A phenylalanine in an aspartate-rich loop marks this site on a DUF4412 domain-containing protein from Maricaulaceae, beside strands bearing several methionines. The binder is a nanobody, numbered sequentially along its chain. All structures and outcomes here come from computation, not measurement.

The target sequence is: MIQTSLIAAIIATGANAVGWGAEPLTPQADFRMITQIQDQSSGMTMEAELRHSNGRFRMETQFQGQDAVVLIDPASTTVTILMSMSGMRLAMDVAADDSGFDIPVADDRLGEPVGTDIVAGEPCTLYRFETEDASGGEALGCLTDDYIVLRVSVPDEGAVFEAREFERAEQEDRWFVVPQGYQRMSMGAMGAFPR

The starting nanobody, and first reference, is: QVQLQESGGGLVQAGGSLRLSCAASERLPRSTVWGWFRQAPGREREFLAQIFAGGLFMYYAESVKDRTTISRDNAKNTVYLEMNNLNADDTGIYFCAARPGRGGFGIGRYDYWGQGTQVTVSS

Structure prediction before any mutation:
């Protein structure tokens, strides 16, 4: 059986696996970071701005020329994706499992620390986690004492998530809500969008 | 065991188009990320395209992005690859792959791979 890992807990608002009981370790401070995300299988590298307040996350990124904002609220089984297409501003509610975006969040199954490091000028503690993939791999997470994930590394792939800039600072509520001027739609109402 | 099967390969004329499909033997989770890869003789397998959970976002290798489209049909448990304006460098074995059980931009490897289908581009 593959044990739940830090990577498997990346979506803090995703549907919990029924019956296995892991609780997310929600970051305990407001923060903003610039992070780099890498996928070795595709060679994709993207940069994102991540904001957090009270369990709510906002991820803003540009994805092959397309801007996207993801709003994640732990009280919801959906996430909201903000996009601009052909001059229209769209807010799309999708099931968390179908959102296409992951935010690293640890869960309460942290094992013993295996070291320390400094990432983006911030001290953090290294923890070893098992991944959910079929290979049974492991990851290393570097977490602050208040449960902010600053780096995730996978053997043979290196850092797949890494903070490049990090600041604990108050994040206003306006960052985590759909702005005025966005047209709301649900996942079930979507048709194919041009690339 | 989940098995992936590609179809649509074969001989294609230079300047022509390729349309591949890949079906899984069982329905995979909606969170599945699908990808297409290819391997030319004597070369390492290369990434072509990836479609993320929900089908809202796709990522393409720079070398082919202007002429390649990935799409998915969840009702048919199938992923598709369309590539236009083929040339001799497009000759190779094309593989589909899947990362089931992970949401979004997931970290890690593709868990399931098809057997591959030969595509040969002739002048």
């Amino acid at each position: 059986m593959i044990q739940t890992s830090l990577i498997a807990a990346i979506i803090a608002t995703g549907a919990n696996a029924v019956g296995w009981g892991a609780e997310p370790l929600t970051p305990q401070a407001d923060f903003r970071m610039i992070t780099q995300i890498q996928d070795q299988s595709s060679g994709m590298t993207m940069e994102a701005e991540l904001r957090h307040s009270n369990g709510r996350f906002r991820m803003e990124t540009q994805f092959q020329g397309q801007d996207a904002v993801v709003l994640i609220d732990p009280a919801s089984t959906t996430v909201t994706i903000l996009m601009s297409m052909s001059g229209m501003r769209l807010a799309m509610d999708v099931a968390a499992d179908d959102s296409g975006f992951d935010i690293p969040v640890a869960d309460d199954r942290l094992g013993e620390p295996v070291g320390t490091d400094i990432v983006a000028g911030e001290p953090c503690t290294l923890y070893r986690f098992e991944t959910e993939d079929a290979s049974g791999g492991e990851a290393l997470g570097c977490l602050t004492d208040d449960y902010i994930v600053l780096r995730v590394s996978v053997p043979d792939e290196g850092a797949v998530f890494e903070a490049r800039e990090f600041e604990r600072a108050e994040q206003e509520d306006r960052w985590f809500v759909v702005p005025q001027g966005y047209q709301r739609m649900s996942m079930g109402a979507m048709g194919a969008f041009p690339r | 065991q989940v098995q992936l099967q590609e179809s649509g390969g074969g001989l294609v004329q230079a300047g022509g188009s390729l349309r591949l499909s890949c079906a899984a033997s069982e329905r995979l989770p909606r969170s599945t990320v699908w990808g297409w890869f290819r391997q030319a003789p004597g070369r390492e397998r290369e990434f072509l395209a990836q479609i993320f959970a929900g089908g809202l976002f796709m990522y393409y290798a720079e070398s082919v992005k202007d002429r390649t489209t990935i799409s998915r049909d969840n009702a048919k448990n199938t992923v598709y690859l369309e590539m236009n304006n083929l040339n001799a460098d497009d000759t190779g074995i094309y593989f589909c792959a899947a990362r089931p059980g992970r949401g979004g931009f997931g970290i890690g490897r593709y868990d399931y791979w098809g057997q591959g289908t030969q595509v040969t581009v002739s002048s």

Every mutation is in the binder, and each design is built on and compared with the reference, the best design so far.

The first design has tryptophan in place of Phe57, a CDR2 residue packed against target Phe63, Ala68, Ile81 and Phe101, and phenylalanine in place of Arg109, a CDR3 residue grazing target Glu157. Its predicted affinity trails the reference's by far. No reliable pose emerges; the larger indole may crowd its hydrophobic surroundings, but either mutation could be responsible.

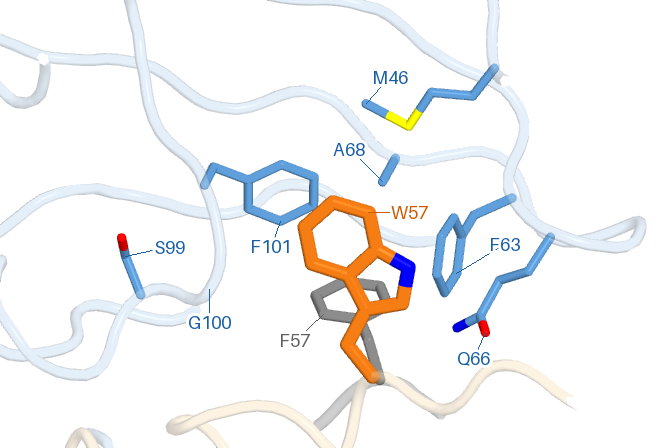
Tryptophan in place of Phe57, overlaid on the reference pose near target Phe63 and Phe101, with the old side chain gray, the new orange and the target blue. Each close-up shows one of several predicted models, with close polar atoms joined by dashes; the text goes by what most predictions agree on, which may be fewer bonds.

CDR3's Phe105 lies against target Met46 and Phe101. Grafting threonine in its place greatly loosens the modelled grip. The complex becomes uncertain, probably because a small polar side chain cannot cover these greasy residues.

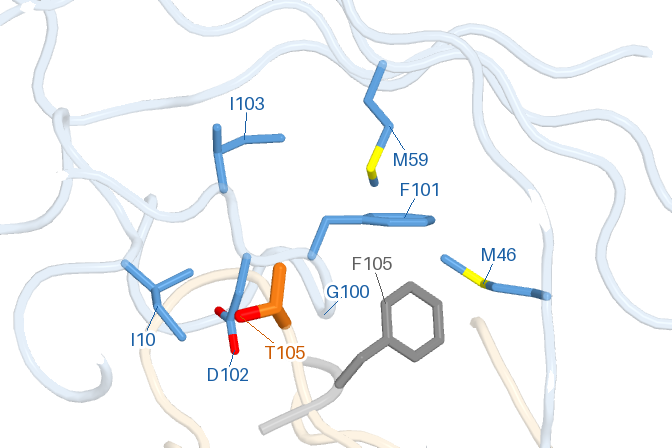
Threonine in place of Phe105, overlaid on the reference pose near target Met46 and Phe101.

Leucine in place of Phe52, which packs from CDR2 against target Met44 and Phe63, accompanies tyrosine in place of CDR3's Asp111, which hydrogen-bonds to the backbone of target Ala134. Together they are a large predicted setback for binding. With no dependable pose, lost aromatic packing and a lost hydrogen bond both remain possible causes.

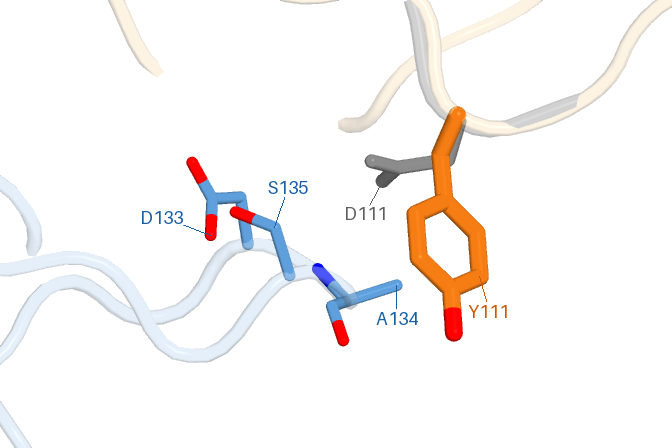
Tyrosine in place of Asp111, overlaid on the reference pose near target Ala134.

In CDR3, Arg99 forms a salt bridge with target Asp39, and Tyr110 rests on target Ser41. With leucine in place of Arg99 and arginine in place of Tyr110, the variant is predicted to bind far less strongly. It cannot be placed confidently. Leucine would deprive the aspartate of its countercharge, though that effect is not isolated.

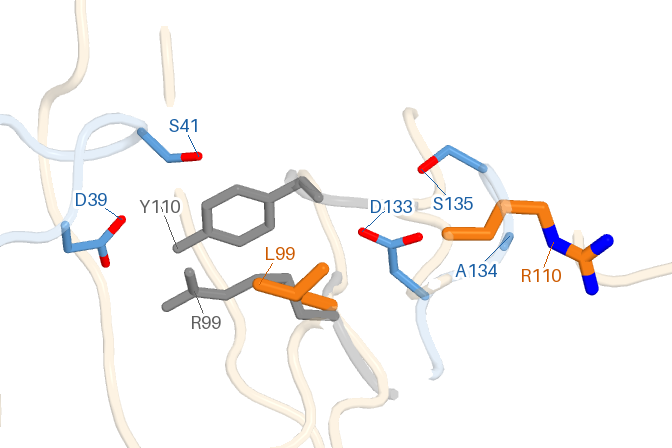
Leucine and arginine in place of Arg99 and Tyr110, overlaid on the reference pose near target Asp39 and Ser41.

In CDR2, Gly54 skims target Asp98 and Met187, while Tyr59 covers target Ser42, Met44, Phe63 and Gln64. Should the binder carry asparagine in place of Gly54 and glutamate in place of Tyr59, its affinity is expected to fall sharply. The pose is unreliable; a carboxylate plausibly suits this partly hydrophobic patch poorly.

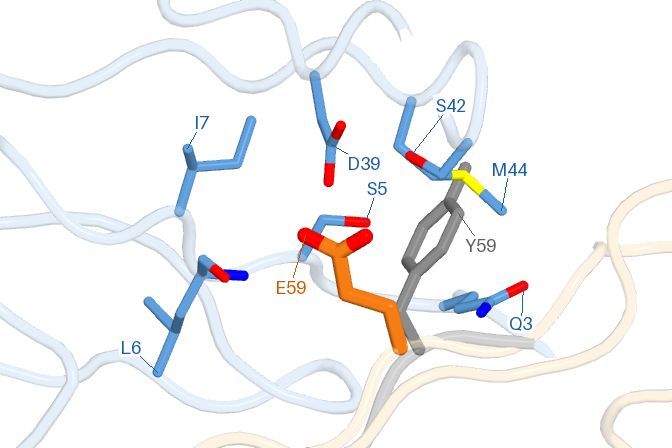
Glutamate in place of Tyr59, with target Asp39, Ser42 and Met44.

Asparagine in place of Arg30, CDR1's salt-bridge partner for target Asp98, comes with glycine in place of Asp111, the contact to target Ala134. The computed affinity falls far short of the reference's. No convincing pose results, perhaps because two polar anchors go at once.

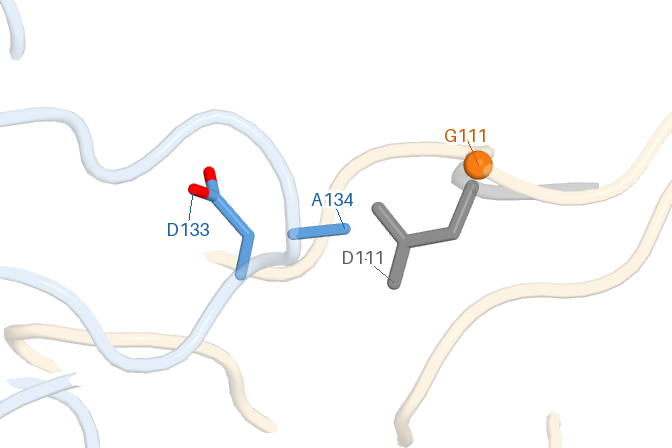
Glycine in place of Asp111, overlaid on the reference pose near target Asp133 and Ala134.

Lysine in place of Arg99, the partner of target Asp39, improves the predicted grip and gives a new reference. The salt bridge persists, binder Phe105 gains target Met59, and binder Asp111 stops packing on target Ala134. The slimmer cation may let CDR3 settle more closely.

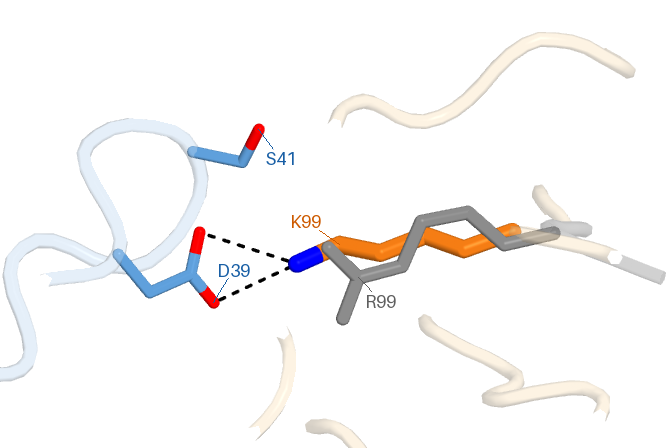
Lysine in place of Arg99, with target Asp39 and Ser41.

CDR2's Ala53 packs against target Asp98. Introduced alone, glycine in its place is a predicted setback. It scarcely reaches the aspartate, suggesting that the methyl group provides useful packing in this setting.

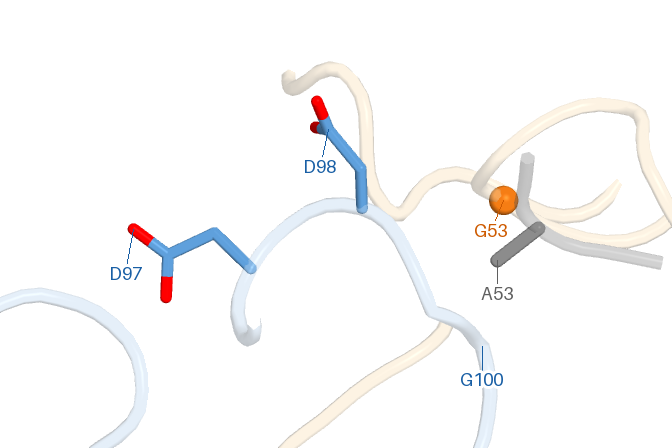
Glycine in place of Ala53, with target Asp97, Asp98 and Gly100.

The next design has proline in place of Gly54, still skimming target Asp98 and Met187, and phenylalanine in place of Tyr59, on target Ser42, Met44 and Gln64. It is predicted to bind more strongly and becomes the reference. Proline packs against target Val94 and Met187, while phenylalanine keeps the tyrosine's contacts and adds target Gly43. Added nonpolar contact and a stiffer CDR2 could both contribute.

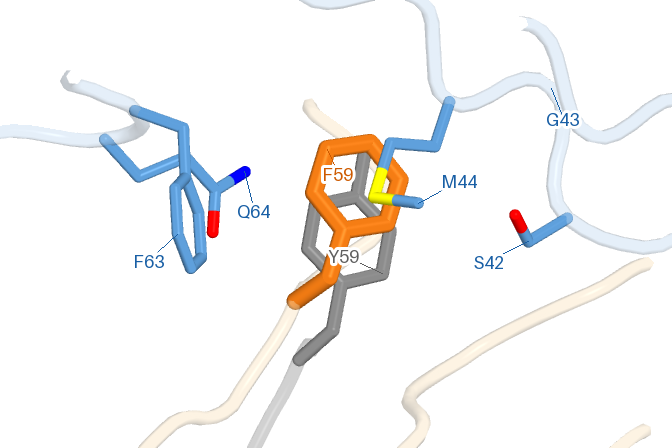
Phenylalanine in place of Tyr59, with target Ser42, Gly43, Met44 and Gln64.

Ala53 now only brushes target Asp98 to Gly100, and CDR3's Gly104 lies loosely near target Ile7 and Asp102. With glycine in place of Ala53 and phenylalanine in place of Gly104, the expected affinity rises, and both mutations pass into the reference. The new ring packs among target Ile7, Ile37, Met59, Asp102, Ile103, Pro104 and Phe161, and binder Ser31 gains a backbone hydrogen bond to target Asp98. Filling this largely hydrophobic pocket is the likelier cause, since Gly53 alone was unfavorable, although in a different background.

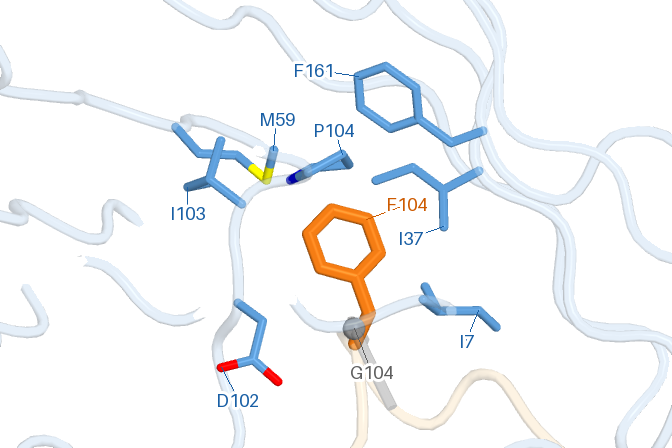
Phenylalanine in place of Gly104, with target Ile7, Ile37, Met59 and Phe161.

Isoleucine in place of Arg30, now merely packed on target Asp98, joins serine in place of CDR3's Gly108, whose backbone hydrogen-bonds to target Asp39 and Ser41. The predicted affinity roughly equals that of the reference, which stays. Isoleucine preserves the packing. Serine loses the hydrogen bonds, but binder Gln50 regains one to target Asp39, possibly compensating.

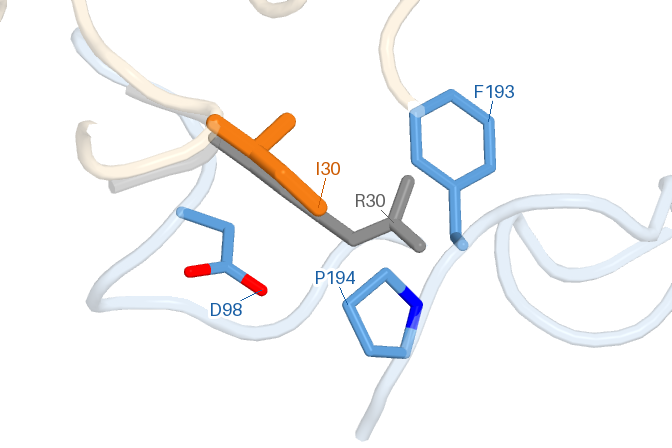
Isoleucine in place of Arg30, with target Asp98, Phe193 and Pro194.

Phe105 now contacts target Met46, Met59, Thr61 and Phe101, and Arg109 forms a salt bridge with target Glu157. Grafting glutamate in place of Phe105 and methionine in place of Arg109 severely weakens the modelled grip. No trustworthy pose remains, plausibly because a charge enters a hydrophobic patch while an ion pair disappears.

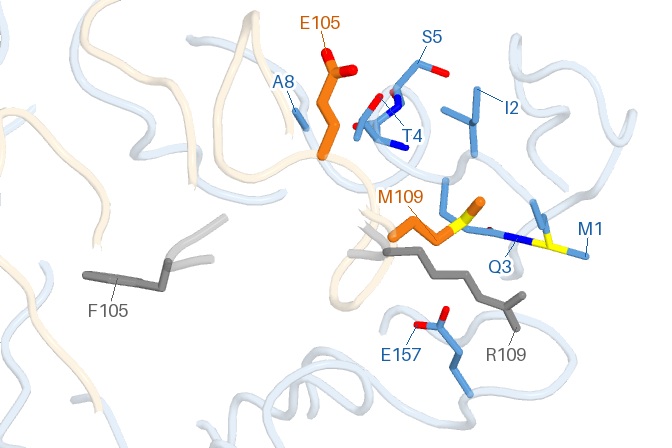
Glutamate and methionine in place of Phe105 and Arg109, overlaid on the reference pose with target Thr4, Ser5 and Glu157.

CDR2's Leu56 touches target Ile81, Met83 and Met187. Phenylalanine in its place is about neutral for predicted binding and is not retained. The ring also reaches target Met92, but binder Pro54 loses target Val94, so the changes may cancel.

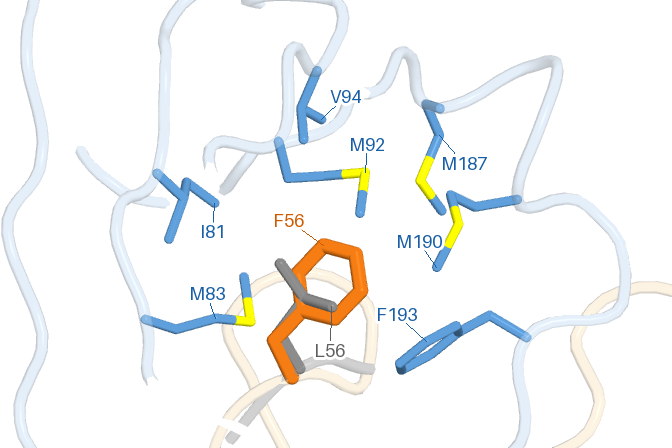
Phenylalanine in place of Leu56, with target Ile81, Met83, Met92 and Met187.

Tryptophan in place of Phe52, on target Met44 and Phe63, is combined with serine in place of Gly53, which grazes target Ser99 and Phe101. The variant is predicted to bind less strongly than the reference. Tryptophan keeps the same partners, and serine hydrogen-bonds to the backbone of target Asp98. Neighboring contacts rearrange, but they do not clearly explain the decline.

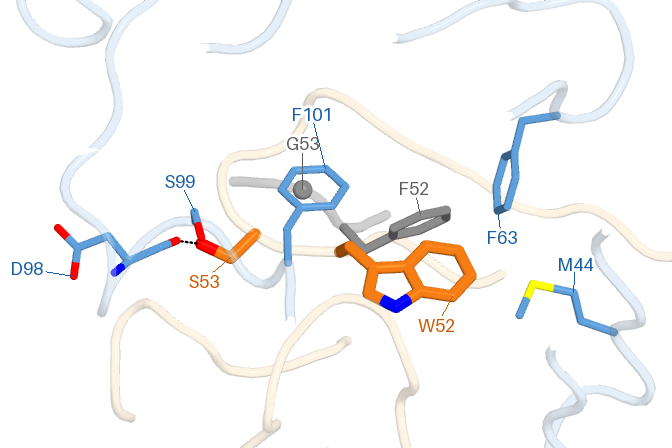
Tryptophan and serine in place of Phe52 and Gly53, with target Met44, Phe63 and Asp98.

Phe57 still sits among target Phe63, Ala68, Ile81 and Phe101, while CDR3's Gly103 lightly meets target Gly100 to Asp102. Should the binder carry tyrosine in place of Phe57 and valine in place of Gly103, its affinity is expected to fall. Tyrosine keeps the packing and adds a hydrogen bond to the backbone of target Asp67; valine makes little contact. Burying a hydroxyl or constraining the loop may cost more than that bond returns.

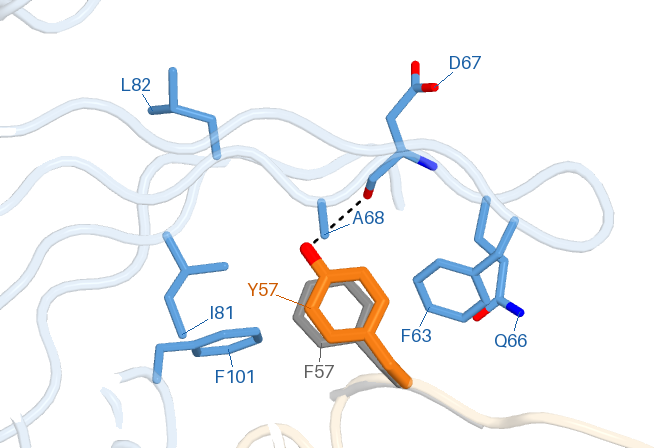
Tyrosine in place of Phe57, with target Phe63, Asp67, Ala68 and Phe101.

Isoleucine in place of Phe59, which spans target Ser42 to Met44 and Gln64, comes with methionine in place of Gly108, the backbone partner of target Asp39 and Ser41. The computed affinity trails the reference's widely. The pose shifts: isoleucine meets target Met44 and Phe63, methionine meets target Val160, and binder Lys99 loses its salt bridge. Either the lost flat ring or the added bulk could displace the binder.

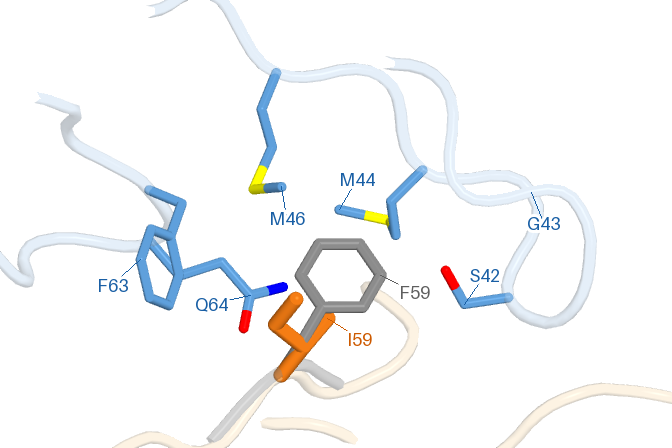
Isoleucine in place of Phe59, with target Ser42, Met44, Phe63 and Gln64.

In CDR3, Arg102 rests on target Ser5 and Ala8, and Arg109 pairs with target Glu157. Phenylalanine in place of Arg102 with threonine in place of Arg109 greatly loosens the predicted grip. The pose is indeterminate; removing two positive charges may be costly against so acidic a target.

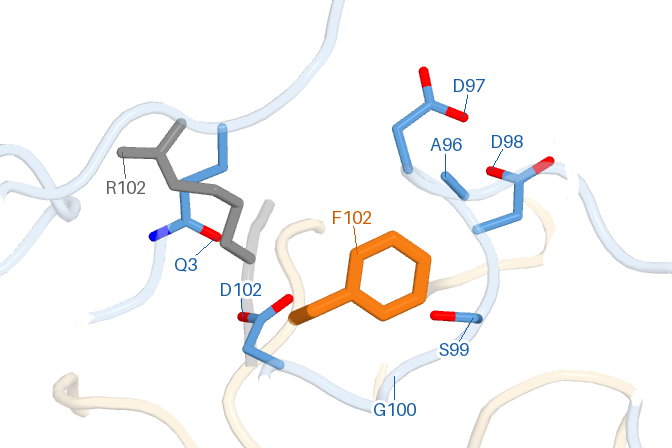
Phenylalanine in place of Arg102, overlaid on the reference pose with target Asp97, Asp98 and Asp102.

The best design overall therefore carries Gly53, Pro54, Phe59, Lys99 and Phe104. Its interface is confidently modelled, and its predicted binding far surpasses that of the start.

Its sequence is: QVQLQESGGGLVQAGGSLRLSCAASERLPRSTVWGWFRQAPGREREFLAQIFGPGLFMFYAESVKDRTTISRDNAKNTVYLEMNNLNADDTGIYFCAAKPGRGFFGIGRYDYWGQGTQVTVSS

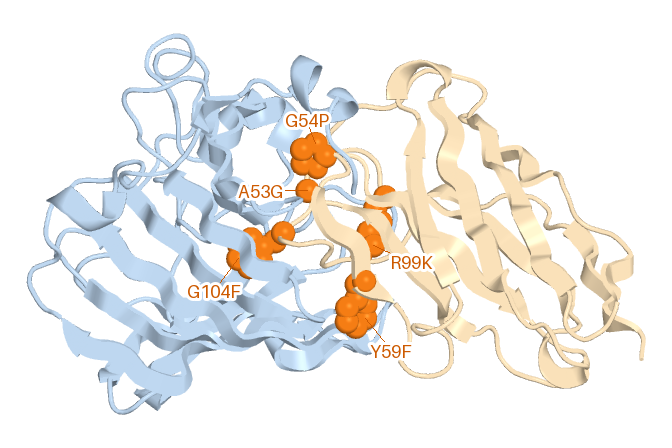
The final complex, with the target pale blue, the binder pale orange and side chains differing from the start as orange spheres.

For this target, the predictions favor a hydrophobic center flanked by positive charge. Binder Phe104 fills the pocket by target Ile37 and Phe161, binder Phe105 and Phe57 pack against target Phe101, and binder Phe52 and Phe59 cover target Met44. Proline at binder position 54 and either leucine or phenylalanine at 56 suit the adjoining nonpolar surface. Lysine is preferred to arginine at binder position 99, opposite target Asp39, and binder Arg109 pairs with target Glu157. The predictions disfavor polar side chains at binder position 105 and, less certainly because the mutations come in pairs, larger rings at 52 or 57, nonaromatic residues at 59, bulk at 108 and the loss of CDR3's positive charges.